Designing a minibinder against a Sphingobacterium response regulator

The starting design is an 88-residue minibinder that sets two helices against a response regulator receiver domain-containing protein from Sphingobacterium.

Target sequence: MKLAKRVRMVFADDSDIHHFYLSNLLPAFPNLELVHMAKDGKGLLSFLEQQADVPDVGIIDLHMPVLDGLSTTRELLQRYPRIRIYGFTSSSDAREKEMMLQAGMCKIYAKNELRELLAEIAACNG

Starting binder sequence: DEKLKREVREVQLQLYEDFVEAYSEAKKEGDEEAEEEALENFLKAFRGFLVEVLKQFGFSEEEIEDFKKSAEKLNIKELKEILKKLLQ

Modelled complex:
């Protein structure tokens, strides 16, 4: 075999600029499929409630309106215990990052590390 | 809007770094097709980026369409030569 396993991802971030950049990077990672981009945690959870298939990965901004990254992560893992969740943040606050890891995030990336984050996701399933 | 400005600067830098990495790797391997692809991908991505920035700063659809037409008229071959010289 030959092709890396497809990884279905969702992305939650309130920035349309980051949504653009993610879309710009995806062609470089042909085994990654972006299922949905939400602007907050509530929008992400509402989308997933209507889906039959659970995504493999969630990329979650720590600071979002309506439902923040911590609350979103806890709810996702409660509903979908096998989902892998990665943090995506501009924060340098170590306590905040520790709380997110304790909530179950696999790893946390800075906002300027999106390419590295996608590369890790793509490689872990290949 | 300081958050938006920060996000724009962050992505602008990442687009440039993505380009430099792809172009440098292609040049190291002597792969001229990959060099041209890196240049074309960057110019296409950067035009799309600027359109998105204009949308986020509230420019009208007419102003954005005028920008798109002007950007399409740019001499891509000349821009590629300028970029190649800057990267030497």
């Amino acid at each position: 075999m030959k092709l890396a396993k497809r990884v279905r991802m969702v992305f939650a971030d309130d920035s349309d600029i980051h949504h653009f950049y993610l879309s710009n990077l995806l062609p470089a990672f042909p085994n990654l499929e972006l299922v949905h981009m939400a602007k907050d945690g509530k929008g992400l959870l509402s989308f997933l409630e209507q889906q039959a298939d659970v995504p493999d990965v969630g990329i979650i901004d720590l600071h979002m309106p309506v439902l923040d990254g911590l609350s979103t992560t806890r709810e996702l893992l409660q509903r979908y215990p096998r989902i892998r969740i990665y943090g995506f943040t501009s924060s340098s606050d170590a306590r905040e990052k520790e709380m997110m890891l304790q909530a179950g995030m696999c790893k946390i990336y800075a906002k300027n590390e999106l390419r590295e984050l996608l590369a890790e996701i793509a490689a872990c399933n290949g | 809007d300081e958050k938006l400005k920060r996000e724009v600067r962050e992505v602008q830098l990442q687009l440039y770094e993505d380009f430099v990495e792809a172009y440098s790797e292609a040049k190291k391997e002597g792969d001229e097709e990959a060099e041209e692809e890196a240049l074309e991908n960057f110019l296409k991505a950067f035009r799309g980026f600027l359109v998105e920035v204009l949308k986020q700063f509230g420019f009208s659809e007419e102003e954005i369409e005028d920008f798109k037409k002007s950007a399409e008229k740019l001499n891509i071959k000349e821009l590629k030569e300028i970029l190649k010289k800057l990267l030497q």

The binder's first helix runs along the target's Ile17, His18 and Tyr21, with salt bridges from binder Lys3 to target Asp14 and from binder Asp18 to target Arg115. Its second helix meets the target's Asp16, Ile17 and Phe20.

All structures and outcomes here are computed, not measured, with each effect judged by comparing predicted interfaces. Every mutation is in the binder, and each mutant is built from and compared with the current lead, initially the starting design.

1. What happens when Val8 changes to Ile? Predicted binding is essentially unchanged, and the starting design remains the current lead. Both side chains rest against the target's Ile17, and the extra carbon finds no new partner.

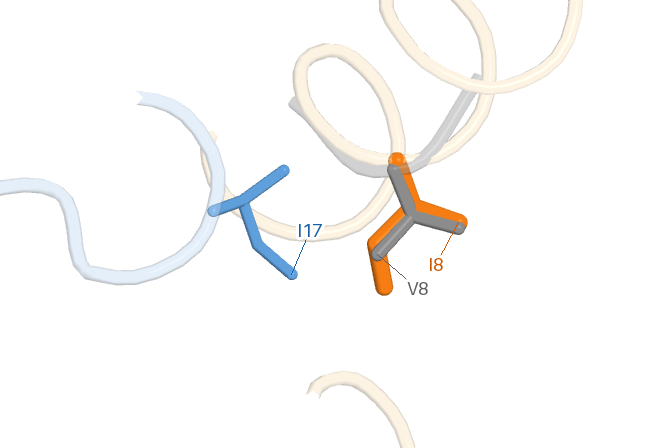
Val8 to Ile beside target Ile17, with the old side chain gray, the new one orange and target residues blue. Only one of the repeated predictions is pictured each time, with dashes for its possible hydrogen bonds; a bond that most other predictions lack is treated as absent in the text.

2. How do Val11 to Asp, Asp18 to Gln and Ala45 to Leu fare together? The mutant ranks far worse and is dropped, with no reliable binding position predicted. Val11 normally packs against target Ile17 and Tyr21, a greasy setting likely to disfavor a charge. Gln cannot replace Asp18's salt bridge to target Arg115, while Ala45 only grazes target Phe20 and Asn24. No single mutation can be blamed.

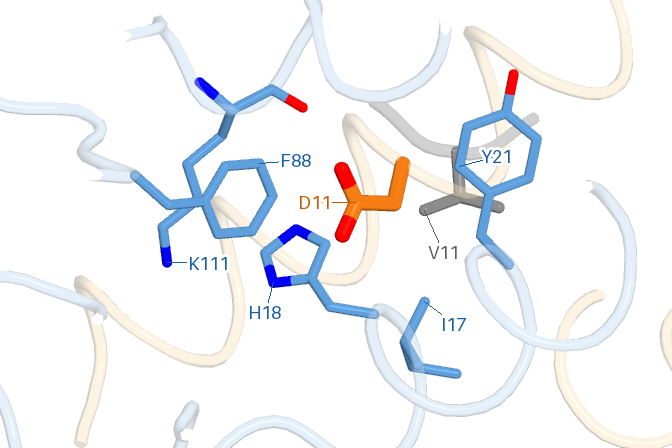
Val11 to Asp, overlaid on the earlier pose, near target Ile17, His18 and Tyr21.

3. What follows from Lys3 to Glu, Glu7 to Lys and Leu15 to Ile? Predicted binding is greatly reduced, and the mutant, whose placement is uncertain, is discarded. Glu at position 3 would face the target's Asp14 with a like charge instead of a salt bridge. The other mutations alter a hydrogen-bond partner of target Ser15 and a packing partner of target Tyr21, so any of them may contribute.

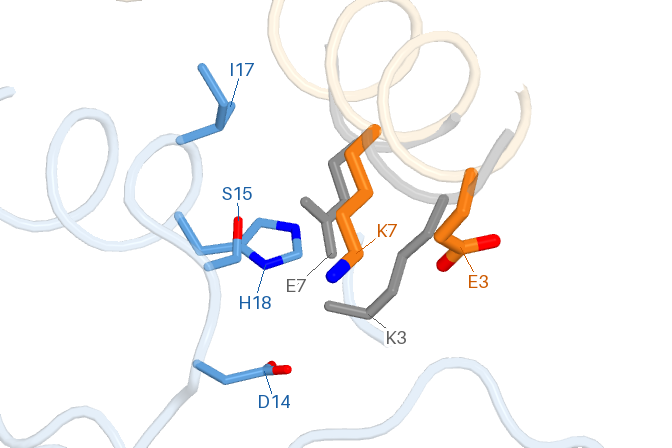
Glu7 to Lys and Lys3 to Glu, overlaid on the earlier pose, near target Asp14, Ser15, Ile17 and His18.

4. What does Asp18 to Ala do? It is predicted to weaken binding sharply, leaving no trustworthy model of the complex, and is not kept. Asp18 hydrogen-bonds to the target's Tyr21 and pairs with its Arg115. Ala can do neither, which suggests these polar links anchor the helix.

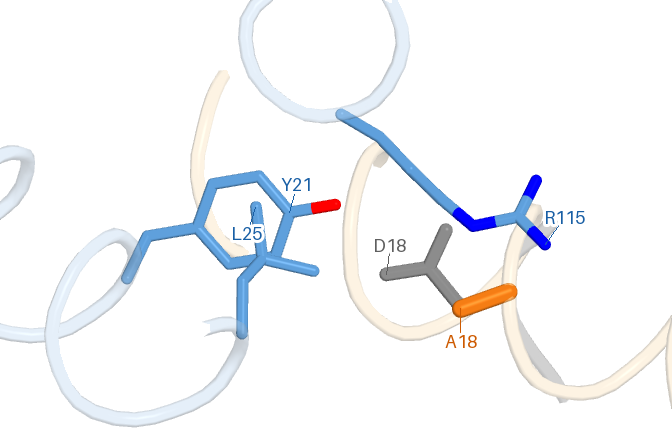
Asp18 to Ala, overlaid on the earlier pose, near target Tyr21, Leu25 and Arg115.

5. What comes of Glu7 to Asp? Predicted binding is improved, and this mutant becomes the current lead. Glu7 lies close to the target's negatively charged Asp14. The shorter Asp avoids that encounter, keeps the hydrogen bond to target Ser15 and the packing on His18, and adds contact with Ile17. Binder Val11 now also meets target His18. Less repulsion and a closer fit plausibly explain the gain.

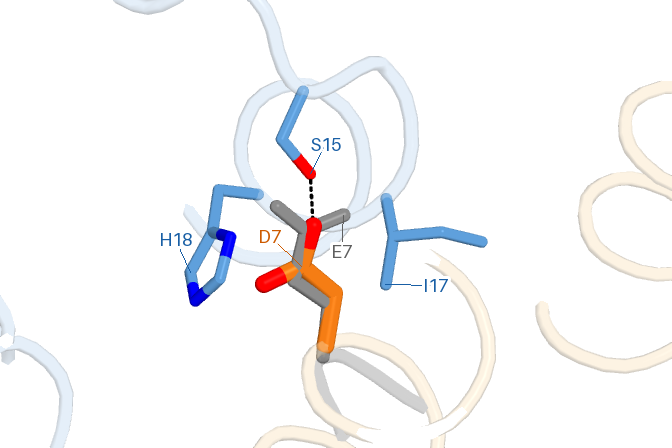
Glu7 to Asp beside target Ser15, Ile17 and His18.

6. How does Gln14 to Arg compare? It underperforms badly in silico and is set aside. Arg still packs against the target's Tyr21 and Asn112, but loses Gln14's hydrogen bond to the backbone of target Lys111. The loss may matter, as may bringing a long, positive side chain toward a stretch containing target Lys111 and Arg115.

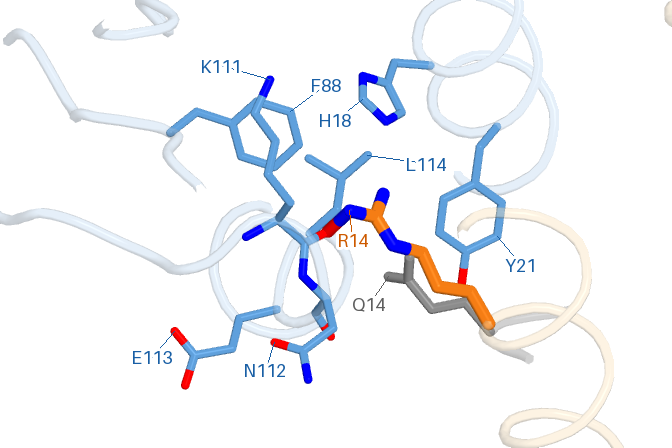
Gln14 to Arg among target residues including Tyr21, Lys111 and Asn112.

7. What about Gln14 to Asp, Asp18 to Glu and Phe49 to Leu? The predicted effect is strongly negative, so the current lead stays. The binder's new Asp14 trades the bond to target Lys111 for hydrogen bonds to Tyr21 and the backbone of Leu114 and Arg115. Binder Glu18 touches target Arg115 but forms neither the salt bridge nor the Tyr21 hydrogen bond. Leu49 meets target Ile17 instead of Phe20. Binder Glu10 gains contacts with target Ser90, Lys111 and Asn112, but the new links apparently cannot replace the old.

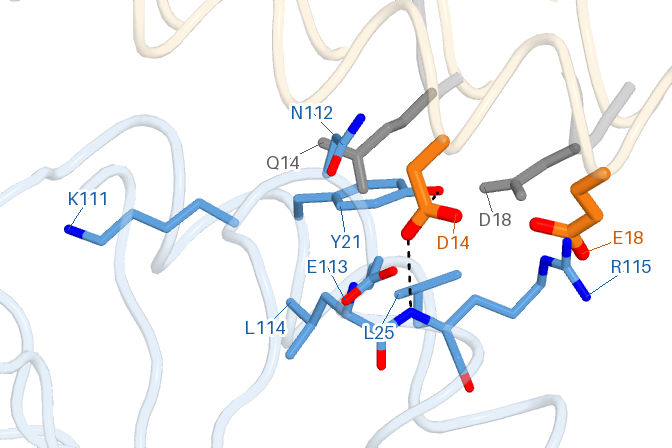
Gln14 to Asp and Asp18 to Glu near target Tyr21, Lys111, Asn112, Leu114 and Arg115.

8. Where do Asp7 to Asn, Val8 to Leu and Ala45 to Val leave the design? The mutant ranks much worse, cannot be placed with confidence and is dropped. Asn removes the charge beside target Ser15 and His18, Leu reshapes a contact with target Ile17, and Val adds bulk near target Phe20. The old contacts do not reveal which matters.

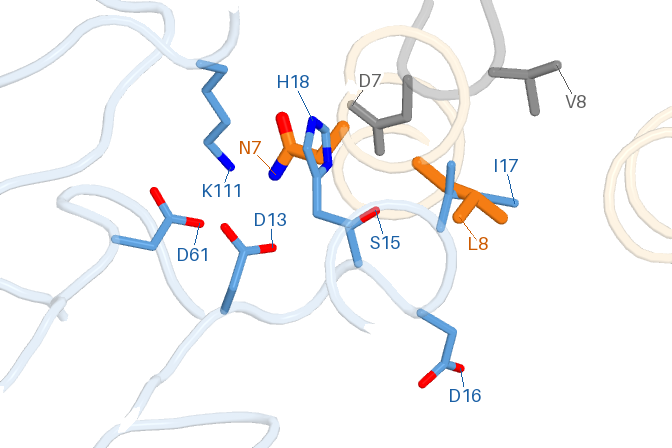
Asp7 to Asn and Val8 to Leu, overlaid on the earlier pose, near target Ser15, Ile17 and His18.

9. What is the effect of Asp7 to Arg, Leu15 to Trp and Glu21 to Tyr? Predicted binding is severely reduced, no convincing arrangement emerges, and none is kept. Asp7 fits against target Ser15, Ile17 and His18, and Leu15 against target Tyr21, so much larger replacements may crowd both sites. Binder Glu21 only skims target Arg115. The separate effects are unknown.

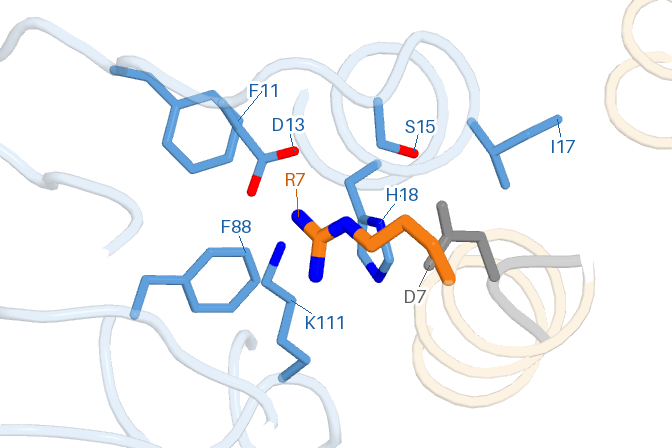
Asp7 to Arg, overlaid on the earlier pose, near target Ser15, Ile17 and His18.

10. How do Leu4 to Gln, Asp18 to Ile and Ala45 to Met perform? Together they underperform by a wide margin in silico, with an uncertain pose, and are discarded. Leu4 and Ala45 lie at the fringe, near target Ile17 and Phe20 respectively. Ile cannot make Asp18's polar links to target Tyr21 and Arg115, and mutant 4 suggests that this could suffice.

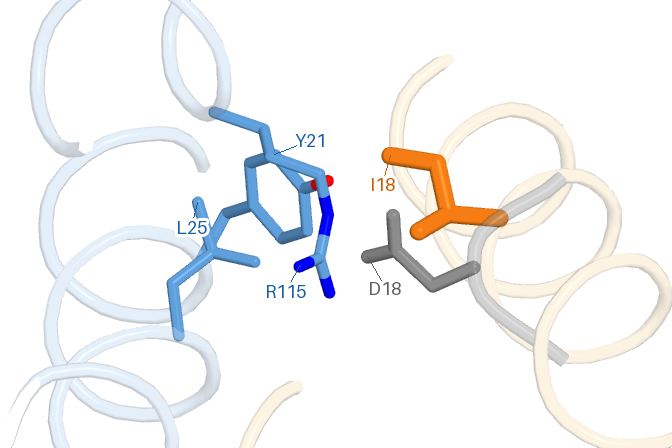
Asp18 to Ile, overlaid on the earlier pose, near target Tyr21, Leu25 and Arg115.

11. What happens with Val8 to Ser? The predicted effect is strongly negative, with no dependable placement, so Val stays. Small, polar Ser probably cannot cover the target's Ile17 as Val does. Since Ile is tolerated here, hydrophobic bulk seems to be what counts.

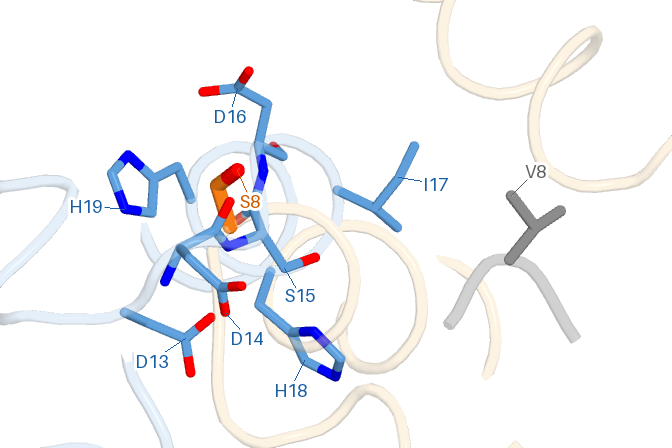
Val8 to Ser, overlaid on the earlier pose, near target Asp16, Ile17 and His18.

12. What results from Val8 to Ile, Glu10 to Leu and Gln56 to Asn? This mutant outperforms the current lead in silico and replaces it, carrying all three mutations forward. Ile8 still packs on target Ile17, and position 10 stays peripheral, near target Lys111. Asn56 gives up Gln's hydrogen bond to target Asp16 and only brushes Asp16 and Ile17. Binder Asp7 gains a hydrogen bond to target His18, while Val11 loses touch with that residue. These contacts do not clearly explain the gain, and although Ile8 alone was neutral earlier, credit cannot be assigned.

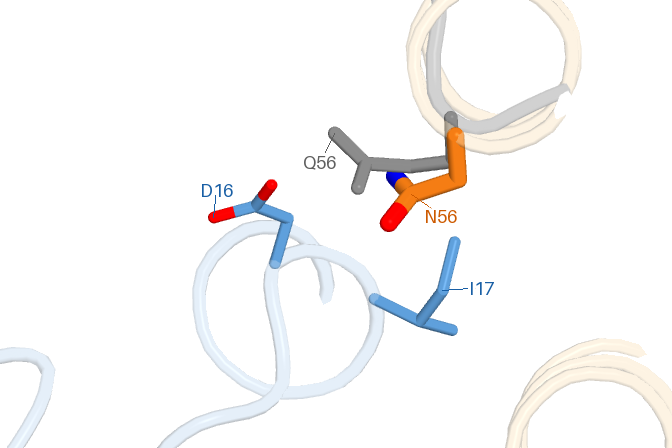
Gln56 to Asn beside target Asp16 and Ile17.

13. What does Leu4 to Tyr change? The mutant ranks worse and is not adopted. Tyr packs against the target's Ile17, which Leu hardly reaches, and binder Phe49 also gains contact there. However, binder Asp7 and Ile8 both lose theirs, so the ring may displace better-fitting partners.

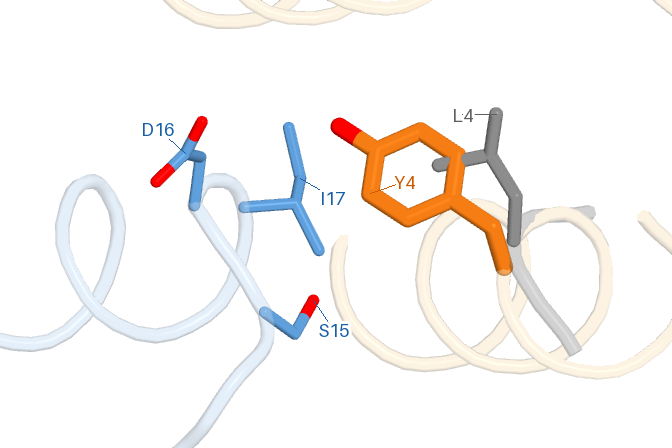
Leu4 to Tyr beside target Ser15, Asp16 and Ile17.

14. How does Phe49 to Glu turn out? Predicted binding is greatly reduced, the binder's position becomes doubtful, and Phe is retained. Phe49 packs against the target's Phe20. A carboxylate is a poor substitute against that nonpolar ring, which probably accounts for the drop.

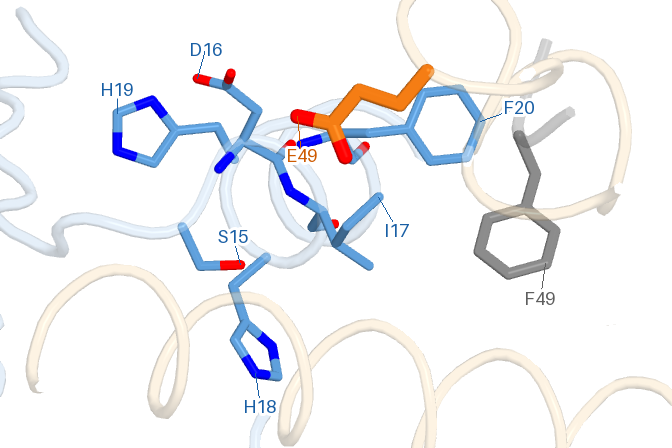
Phe49 to Glu, overlaid on the earlier pose, near target Asp16, Ile17 and Phe20.

15. What comes of Val11 to Ile? It is predicted to weaken binding and is not kept. Ile retains contact with target Ile17 and Tyr21 and adds His18, while binder Leu10 settles against target Lys111 and Asn112. Binder Lys3 moves clear of the like-charged Lys111, but Gln14 loses its hydrogen bond to that target residue's backbone. The added bulk may nudge the helix out of position.

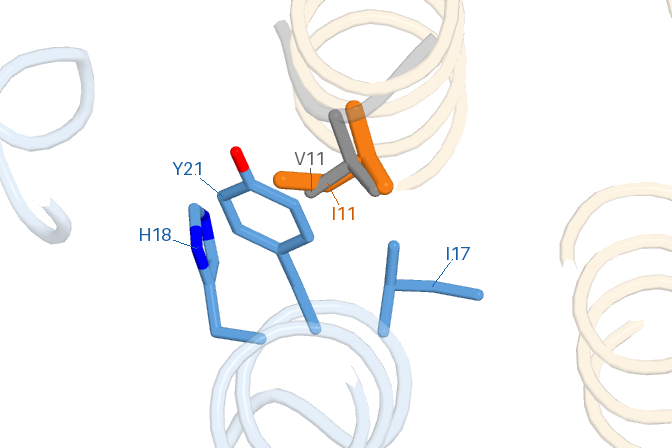
Val11 to Ile beside target Ile17, His18 and Tyr21.

16. What does Asp18 to Ala do in the current lead? It ranks far worse, again without a credible pose, and is dropped. The mutations adopted since mutant 4 apparently do not compensate for losing the links to target Tyr21 and Arg115.

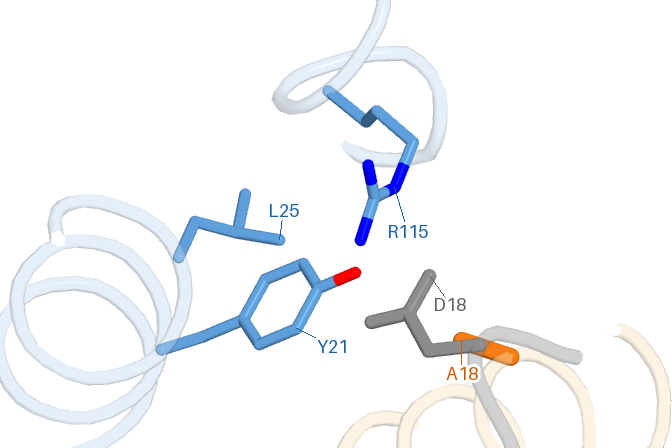
Asp18 to Ala, overlaid on the earlier pose, near target Tyr21, Leu25 and Arg115.

17. How do Leu15 to Phe, Glu52 to Lys and Asn56 to Met fare? The predicted effect is heavily negative, with no secure placement, and the current lead stands. Lys might be expected to relieve Glu52's repulsion with target Asp16, but it also replaces a side chain that packs on target Phe20. Phe may crowd target Tyr21, and Met adds length near target Asp16 and Ile17. The cause remains unresolved.

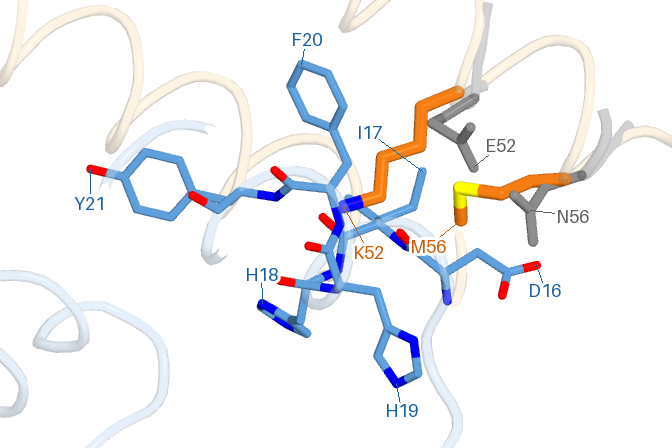
Glu52 to Lys and Asn56 to Met, overlaid on the earlier pose, near target Asp16, Ile17 and Phe20.

The best design overall is mutant 12, which carries Glu7 to Asp, Val8 to Ile, Glu10 to Leu and Gln56 to Asn. It ranks far better than the start, and its interface is predicted with confidence.

Final binder sequence: DEKLKRDIRLVQLQLYEDFVEAYSEAKKEGDEEAEEEALENFLKAFRGFLVEVLKNFGFSEEEIEDFKKSAEKLNIKELKEILKKLLQ

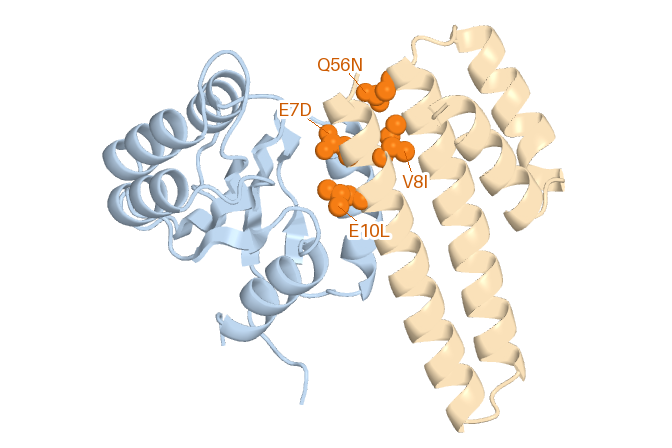
The final complex, with the target pale blue, the binder pale orange and side chains that differ from the start as orange spheres.

For this target, the predictions favor closely fitted hydrophobic contacts flanked by polar anchors. On the binder, that means Val or Ile at position 8 against target Ile17, Val at 11 between target Ile17 and Tyr21, and Phe at 49 against target Phe20. The favored anchors are a short Asp at 7 for target Ser15 and His18, Gln at 14 for the target's Lys111 backbone, and Asp at 18 for target Tyr21 and Arg115. Binder Lys3, paired with target Asp14, and Leu15, against target Tyr21, are sensible to keep, though neither is tested alone.

The predictions disfavor removing binder Asp18, placing Arg at 14, putting Ser at 8 or Glu at 49, and adding bulk at 4 or 11, where extra contact comes at the expense of existing interactions.